A binder to this site on bacterial 2-amino-4-hydroxy-6-hydroxymethyldihydropteridine pyrophosphokinase faces a mixed surface. Loops present aliphatic side chains and prolines among polar groups, with lysine and arginine nearby. The chemical problem is to cover nonpolar surface without stripping water from polar atoms that then find no partner.

Target sequence: MEKYQQVFIGLGSNLGDGQANLLAAWQRLGEVAGVSLNRLSSPYKTEPVGLNTEYWFTNAVGEITTSLAPTELLTAMLAIETELGRNRTLTKDRPVDLDLLYYGDLIINSQTLIVPHPQIVNRLFVLAPLAELAPAHLHPVLGRTSFALCNKLRVQTGVERQEWAEQGYRCLSS

Starting minibinder, 65 residues: QDKVTVLTKEDTAAIQRAVRESKEFQRYERAMRERFAGGGEDEADVAISIMFTYMVMRFLGELQQ

Predicted structure:
Amino acid sequence: MEKYQQVFIGLGSNLGDGQANLLAAWQRLGEVAGVSLNRLSSPYKTEPVGLNTEYWFTNAVGEITTSLAPTELLTAMLAIETELGRNRTLTKDRPVDLDLLYYGDLIINSQTLIVPHPQIVNRLFVLAPLAELAPAHLHPVLGRTSFALCNKLRVQTGVERQEWAEQGYRCLSS
Amino acid sequence: QDKVTVLTKEDTAAIQRAVRESKEFQRYERAMRERFAGGGEDEADVAISIMFTYMVMRFLGELQQ
Repeated sequence: MEKYQQVFIGLGSNLGDGQANLLAAWQRLGEVAGVSLNRLSSPYKTEPVGLNTEYWFTNAVGEITTSLAPTELLTAMLAIETELGRNRTLTKDRPVDLDLLYYGDLIINSQTLIVPHPQIVNRLFVLAPLAELAPAHLHPVLGRTSFALCNKLRVQTGVERQEWAEQGYRCLSS
Repeated sequence: QDKVTVLTKEDTAAIQRAVRESKEFQRYERAMRERFAGGGEDEADVAISIMFTYMVMRFLGELQQ
């Protein structure tokens, strides 16, 4: 019997078409054996820290269910980041960053993996999409909901909810 | 070599309780509440949450050595 865990993954992009990059990474996650896609938040436009450029970040959070162990999932996520960067053979830039935010209610502190992600509680571009997707989900160390954590960051600015820009005939839903 | 160890819920709760009751954490919590008195309660809560999480993670690492 395989054991399945609820997992939240942060997605971010500041290169090219940010929304398209996040959707490509999301699709690739669903193609990994042992991963099932549950839900993806709205995209959020996020002001770059310390930079005033036309390359703002696009951020989202995705919820998956997986039978992969935490390190196996991390390896698959890194492979996806690298694969998506391969379409730009003349540059080492990666169009998408994938972050493991929560893996069930596990608490992991190792040289290669820290879960819950240590920056969740002070990053509105993580908490806003998390609170949208799973407002009642508890942080396993703090015992506080995503909604409550997000509310503590209400003085932060530069994070704006957007809509996915779906175009083309194959994107129609019934 | 990484030491990815799954703790029982009872062990995790015990670590959280030990950190919450520690003099080091309580002193930090008191200091942050004082520093942000007068309308900075949310900022204090965030700082306290970060420190609590750090101390739990540190305590976990010490138990696994």

None of these binders has been made or assayed, and all structures and outcomes are predictions. Each variant is compared with the reference, the best design so far. Mutations are always in the binder, which initially meets the target mainly through its N-terminal loop and third helix.

## Variant 1: positions 42 and 43

The swap p.Asp42Glu/p.Glu43Asp scores far below the starting design. In the reference, Asp42 of helix 3 forms salt bridges with target Lys152 and Arg154, while Glu43 only grazes target Val155. Charge is conserved, but the variant cannot be placed reliably, so no new contacts are available to explain the drop.

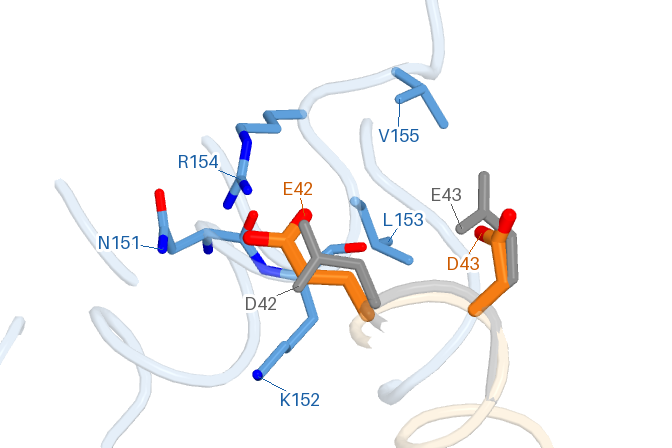
p.Asp42Glu/p.Glu43Asp overlaid on the reference pose near target Lys152, Arg154 and Val155, with old side chains gray, new ones orange and target residues blue. These views use one predicted model apiece and draw its polar contacts as dashes; the text follows the consensus of the predictions, so the two can differ.

## Variant 2: positions 2 and 43

p.Asp2Ser/p.Glu43His is expected to reduce affinity. Asp2, in the binder's loop, lies against target Ser110 and hydrogen-bonds to Gln111 and Thr112. Neither new residue holds a lasting contact, and binder Val46 leaves target Leu153. Serine may be too short to replace the carboxylate.

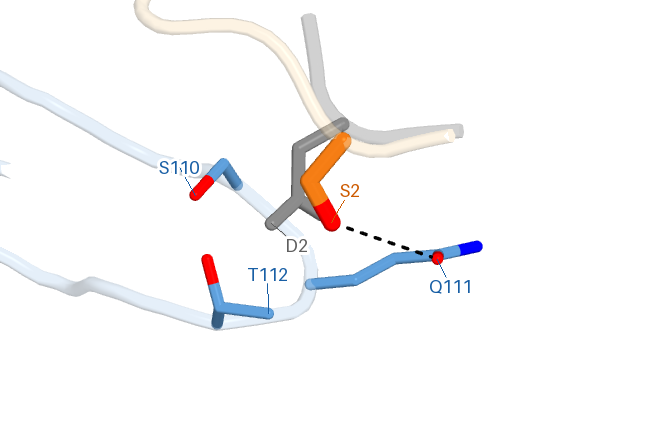
p.Asp2Ser beside target Ser110, Gln111 and Thr112.

## Variant 3: positions 2 and 45

With p.Asp2Asn/p.Asp45Leu, predicted affinity falls sharply. Asparagine keeps the shape of Asp2 without its charge, and leucine cannot form the salt bridge that Asp45 makes from helix 3 to target Lys152. Either loss could matter, and no dependable binding mode emerges.

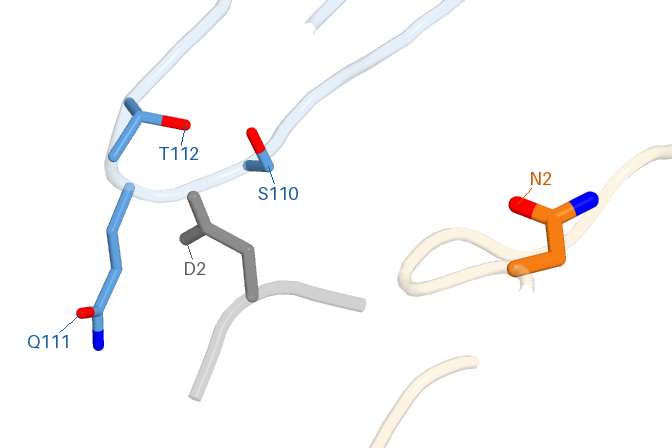
p.Asp2Asn overlaid on the reference pose near target Ser110, Gln111 and Thr112.

## Variant 4: positions 4 and 57

p.Val4Met/p.Met57Lys scores far below the reference. Loop residue Val4 rests on target Ile108, and Met57 of helix 3 on target Ile107 and Asn109. The variant's placement is uncertain, though burying a lysine charge beside an isoleucine is a plausible cost.

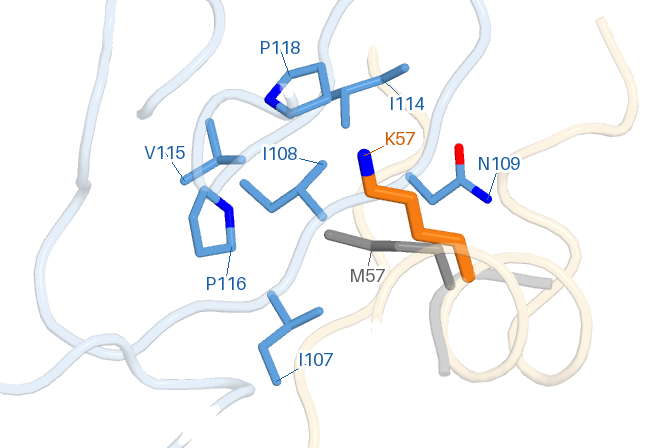
p.Met57Lys overlaid on the reference pose near target Ile107, Asn109 and Pro116.

## Variant 5: positions 2 and 45

p.Asp2Glu/p.Asp45Leu is expected to reduce affinity greatly. Again no reliable complex forms, although position 2 stays acidic. Suspicion falls on the leucine shared with variant 3, which cannot pair with target Lys152, but the longer glutamate may also fit poorly.

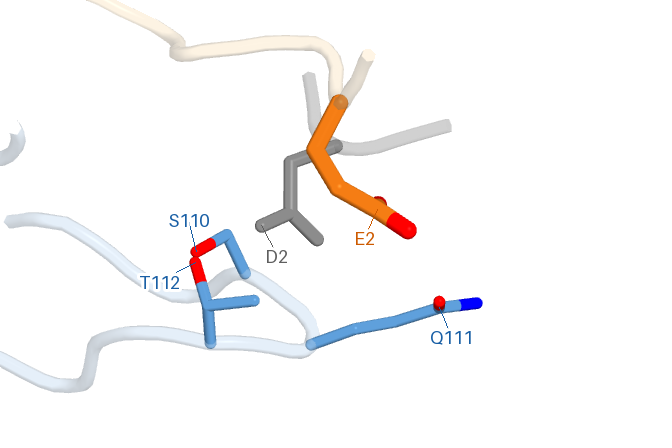
p.Asp2Glu overlaid on the reference pose near target Ser110, Gln111 and Thr112.

## Variant 6: positions 53 and 57

The pair p.Thr53Asn/p.Met57Tyr scores far below the reference. Thr53 of helix 3 touches target Val141, a nonpolar neighbor that may suit asparagine less well, while tyrosine adds bulk where Met57 meets target Ile107. Without a trustworthy pose, the cause remains open.

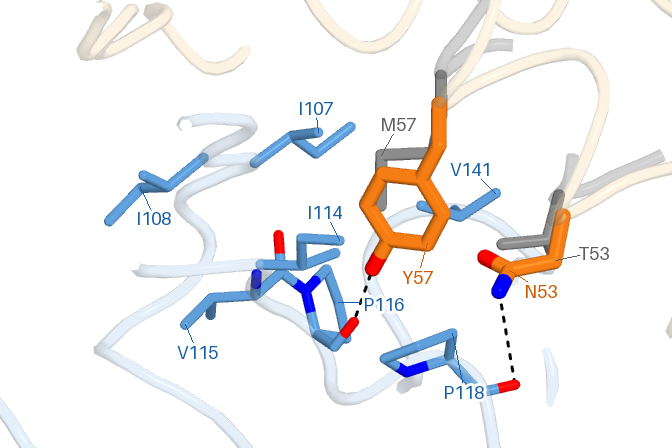
p.Thr53Asn/p.Met57Tyr with target Ile107, Pro116, Pro118 and Val141.

## Variant 7: positions 4 and 50

p.Val4Ile/p.Ile50Phe is expected to enhance affinity greatly. Ile4 keeps target Ile108 and, with its extra carbon, also reaches Thr71. In helix 3, Phe50 stays on target Val121 but gives up Asn122. Elsewhere, binder Met57 gains target Pro116, binder Asp45 switches from target Lys152 to Arg144, and binder Phe52 loses target Leu142.

The larger hydrophobic side chains probably fill the interface better, though their contributions cannot be separated. Both are carried into the new reference.

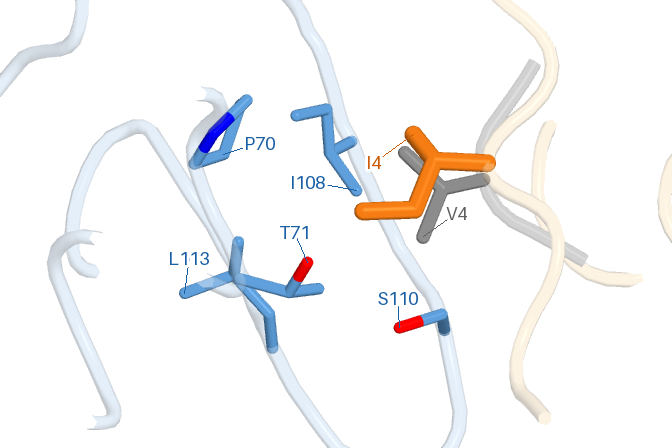
p.Val4Ile beside target Thr71 and Ile108.

## Variant 8: positions 2 and 49

p.Asp2Gln/p.Ser49Ile scores far below the new reference. Gln2 preserves the hydrogen bond to target Thr112, and Ile49 adds target Val121 to the Leu142 contact that serine makes. Binder Asp42 stops packing against target Lys152, while binder Asp45 returns to that lysine from Arg144. These modest shifts do not explain so large a loss.

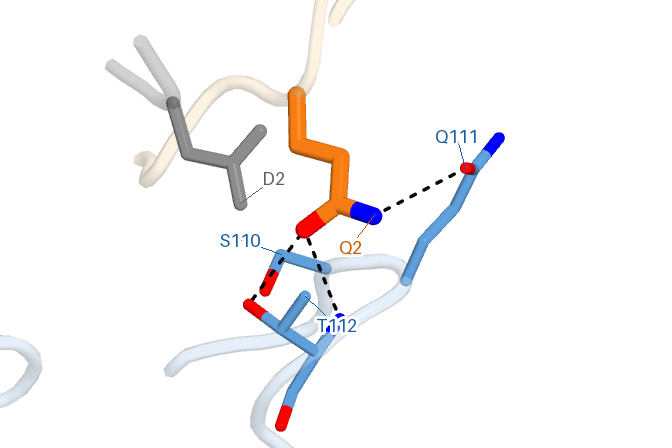
p.Asp2Gln beside target Ser110, Gln111 and Thr112.

## Variant 9: positions 54 and 57

p.Tyr54Gln/p.Met57Tyr scores above the reference and replaces it. Tyr57 retains the methionine's contacts, adds target Ile114 and Pro118, and hydrogen-bonds to the backbone of Pro116. A ring bearing a hydroxyl suits a loop that offers both nonpolar side chains and backbone partners. Binder Phe52 and Thr53 also gain target Leu142.

Position 54 goes from no stable contact to brushing target Pro118, so Tyr57 is the likelier contributor, although it is not isolated. Its presence here suggests that the trouble in variant 6 lies with Asn53 or the earlier background.

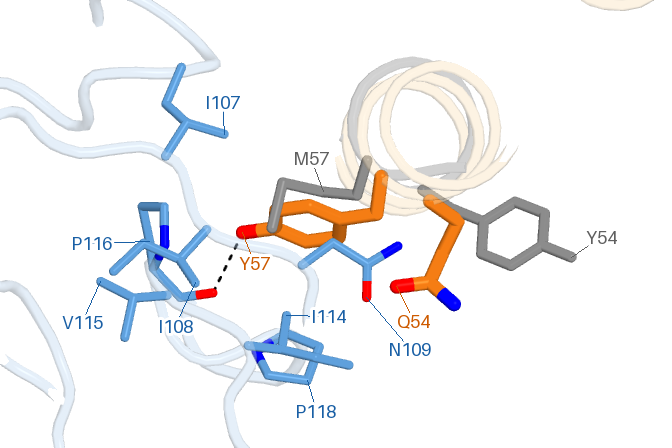
p.Tyr54Gln/p.Met57Tyr with target Asn109, Ile114, Pro116 and Pro118.

## Variant 10: positions 4 and 45

For p.Ile4Thr/p.Asp45Gly, a large reduction in affinity is expected. Thr4 holds target Ile108 but loses Thr71, and Gly45 abandons the salt bridge to target Lys152. Glycine's flexibility may also destabilize helix 3.

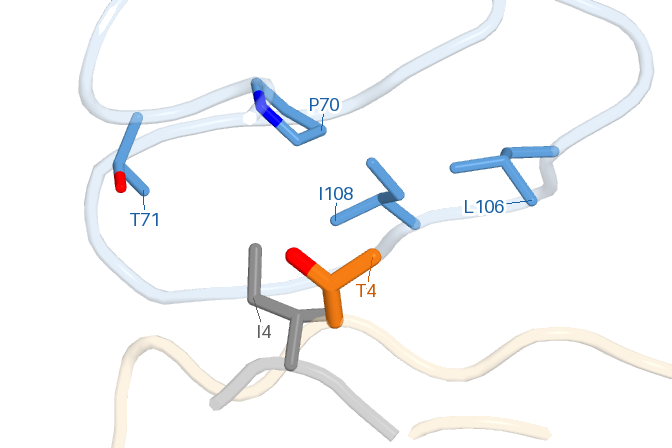
p.Ile4Thr beside target Thr71 and Ile108.

## Variant 11: positions 45 and 54

p.Asp45Glu/p.Gln54Met scores about level with the reference, which is retained. Glu45 maintains the salt bridge to target Lys152, and Met54, like glutamine, only skims target Pro118. Taken with the leucine and glycine variants, this suggests that charge matters more than exact length at position 45.

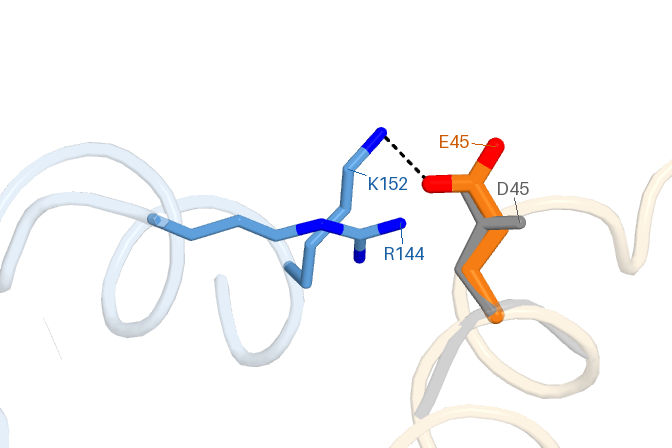
p.Asp45Glu with target Arg144 and Lys152.

## Variant 12: positions 2 and 16

p.Asp2Glu/p.Gln16Glu is expected to reduce affinity substantially. Asp2 makes little contact in this reference, whereas Glu2 hydrogen-bonds to target Ser110, Gln111 and Thr112. In helix 1, however, Glu16 merely leans on target Val141, losing glutamine's bonds to the Pro140 and Val141 backbone. Binder Phe52 also leaves target Leu142. An amide can donate hydrogen bonds to carbonyls and a carboxylate cannot, which may outweigh the new loop contacts.

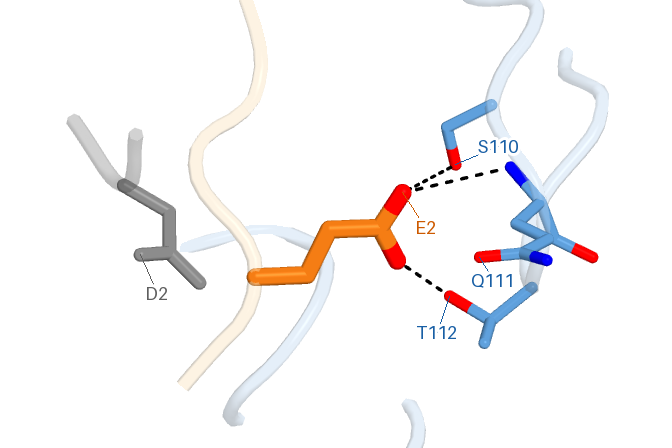
p.Asp2Glu near target Ser110, Gln111 and Thr112, with the reference binder overlaid on the variant's pose.

## Variant 13: positions 53 and 56

p.Thr53Ile/p.Val56Phe is expected to enhance affinity, and both mutations are carried forward. Ile53 keeps target Leu142 and trades Val141 for Pro118. One helical turn along, Phe56 spans target Val141 and Ile107, where valine reaches only Val141.

Binder Leu7 gains target Ile107 as binder Tyr57 releases it, and the tyrosine exchanges packing on target Val115 for a hydrogen bond to its backbone. Broader nonpolar coverage plausibly accounts for the gain, even though binder Gln16 loses its bond to target Pro140.

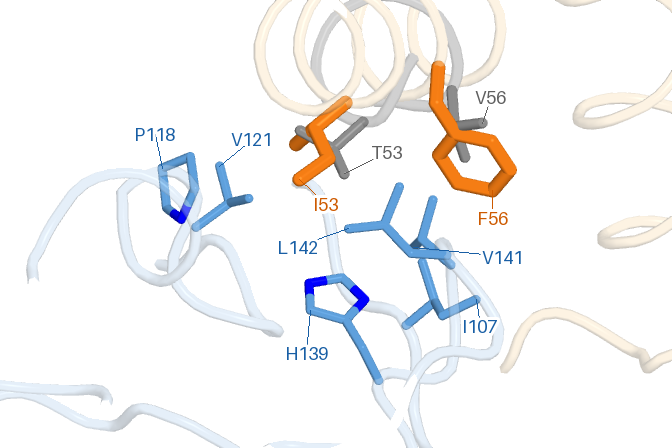
p.Thr53Ile/p.Val56Phe with target Ile107, Pro118, Val141 and Leu142.

## Variant 14: positions 52 and 60

p.Phe52Leu/p.Leu60His scores below the reference. Leu52 hardly reaches target Val141 and Leu142, which phenylalanine covers. His60 keeps leucine's contact with target Asn109 and adds a hydrogen bond, but binder Gln64 and Asp2 lose theirs to target Asn109 and Thr112, respectively. Thinner packing at position 52 is a reasonable suspect.

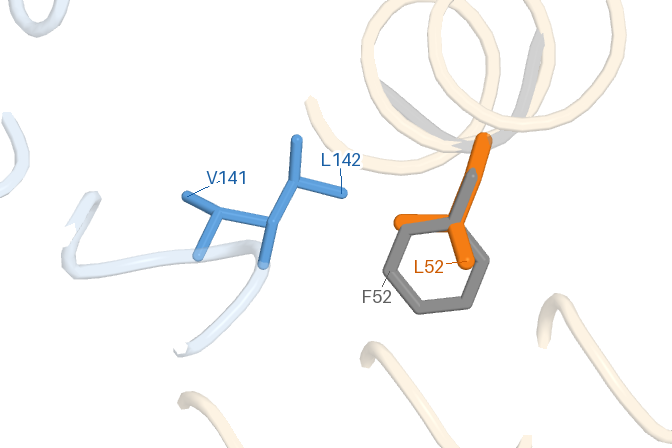
p.Phe52Leu beside target Val141 and Leu142.

## Variant 15: positions 49 and 60

p.Ser49Phe/p.Leu60Thr leaves predicted affinity essentially unchanged and is not adopted. Phe49 extends beyond target Leu142 to Arg144 and Leu149. Thr60 replaces packing against target Asn109 with a hydrogen bond, while binder Gln64 loses its own. The effects may cancel, or each may be small.

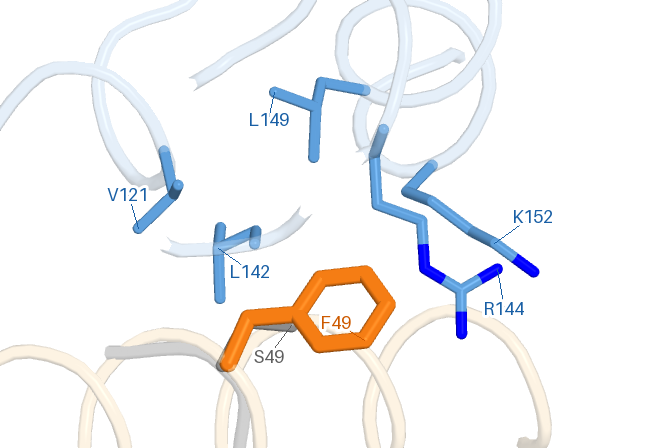
p.Ser49Phe with target Leu142, Arg144 and Leu149.

## Variant 16: positions 42 and 57

p.Asp42Glu/p.Tyr57Phe scores on a par with the reference, which stands. Glu42 still touches target Lys152 but forms a salt bridge only with Arg154. Phe57 lies against target Ile107, Asn109 and Ile114 without tyrosine's hydrogen bonds, suggesting that the ring matters more than the hydroxyl. Glu42 is tolerated here, so it cannot simply be blamed for variant 1.

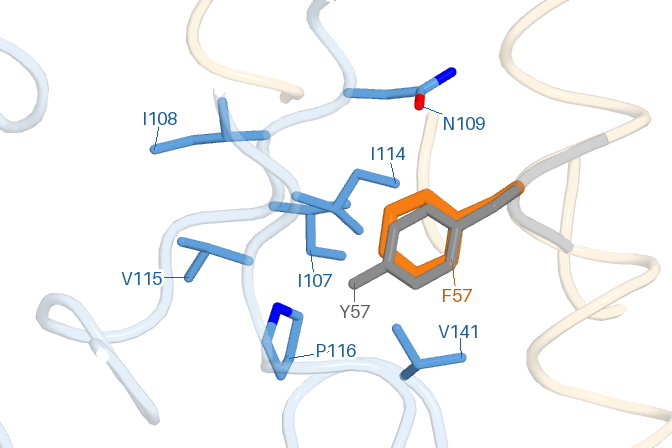
p.Tyr57Phe with target Ile107, Asn109, Ile114 and Pro116.

## The resulting design

Variant 13 is the best overall and scores far above the start. It carries p.Val4Ile/p.Ile50Phe/p.Thr53Ile/p.Tyr54Gln/p.Val56Phe/p.Met57Tyr.

Final sequence: QDKITVLTKEDTAAIQRAVRESKEFQRYERAMRERFAGGGEDEADVAISFMFIQMFYRFLGELQQ

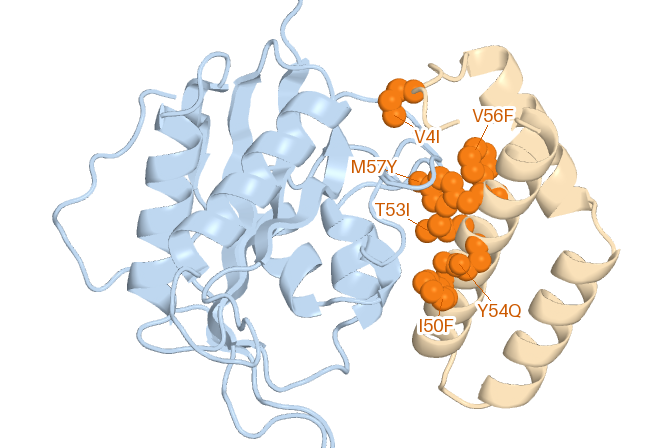
The final complex, with the target pale blue, the binder pale orange and side chains that differ from the start as orange spheres.

## What the target wants

The predictions favor a large hydrophobic face on binder helix 3: Phe50 against target Val121, Phe52 over Val141 and Leu142, Ile53 between Pro118 and Leu142, and Phe56 across Ile107 and Val141. They also favor an aromatic ring at binder position 57 beside target Ile114, and isoleucine at position 4 against target Thr71 and Ile108.

Around this core, the preferred designs keep acids at binder positions 42 and 45 facing target Lys152 and Arg154, Gln16 for the backbone of target Val141, and Asp2 near target Thr112. Binder positions 54 and 60 appear more permissive, and extra bulk at 49 brings no evident benefit.

Since the mutations come in pairs, the cautions are inferences. The predictions argue against replacing Asp2, removing the charge at 45, placing a charge at 16 or 57, shrinking Phe52, or making positions 4 and 53 more polar.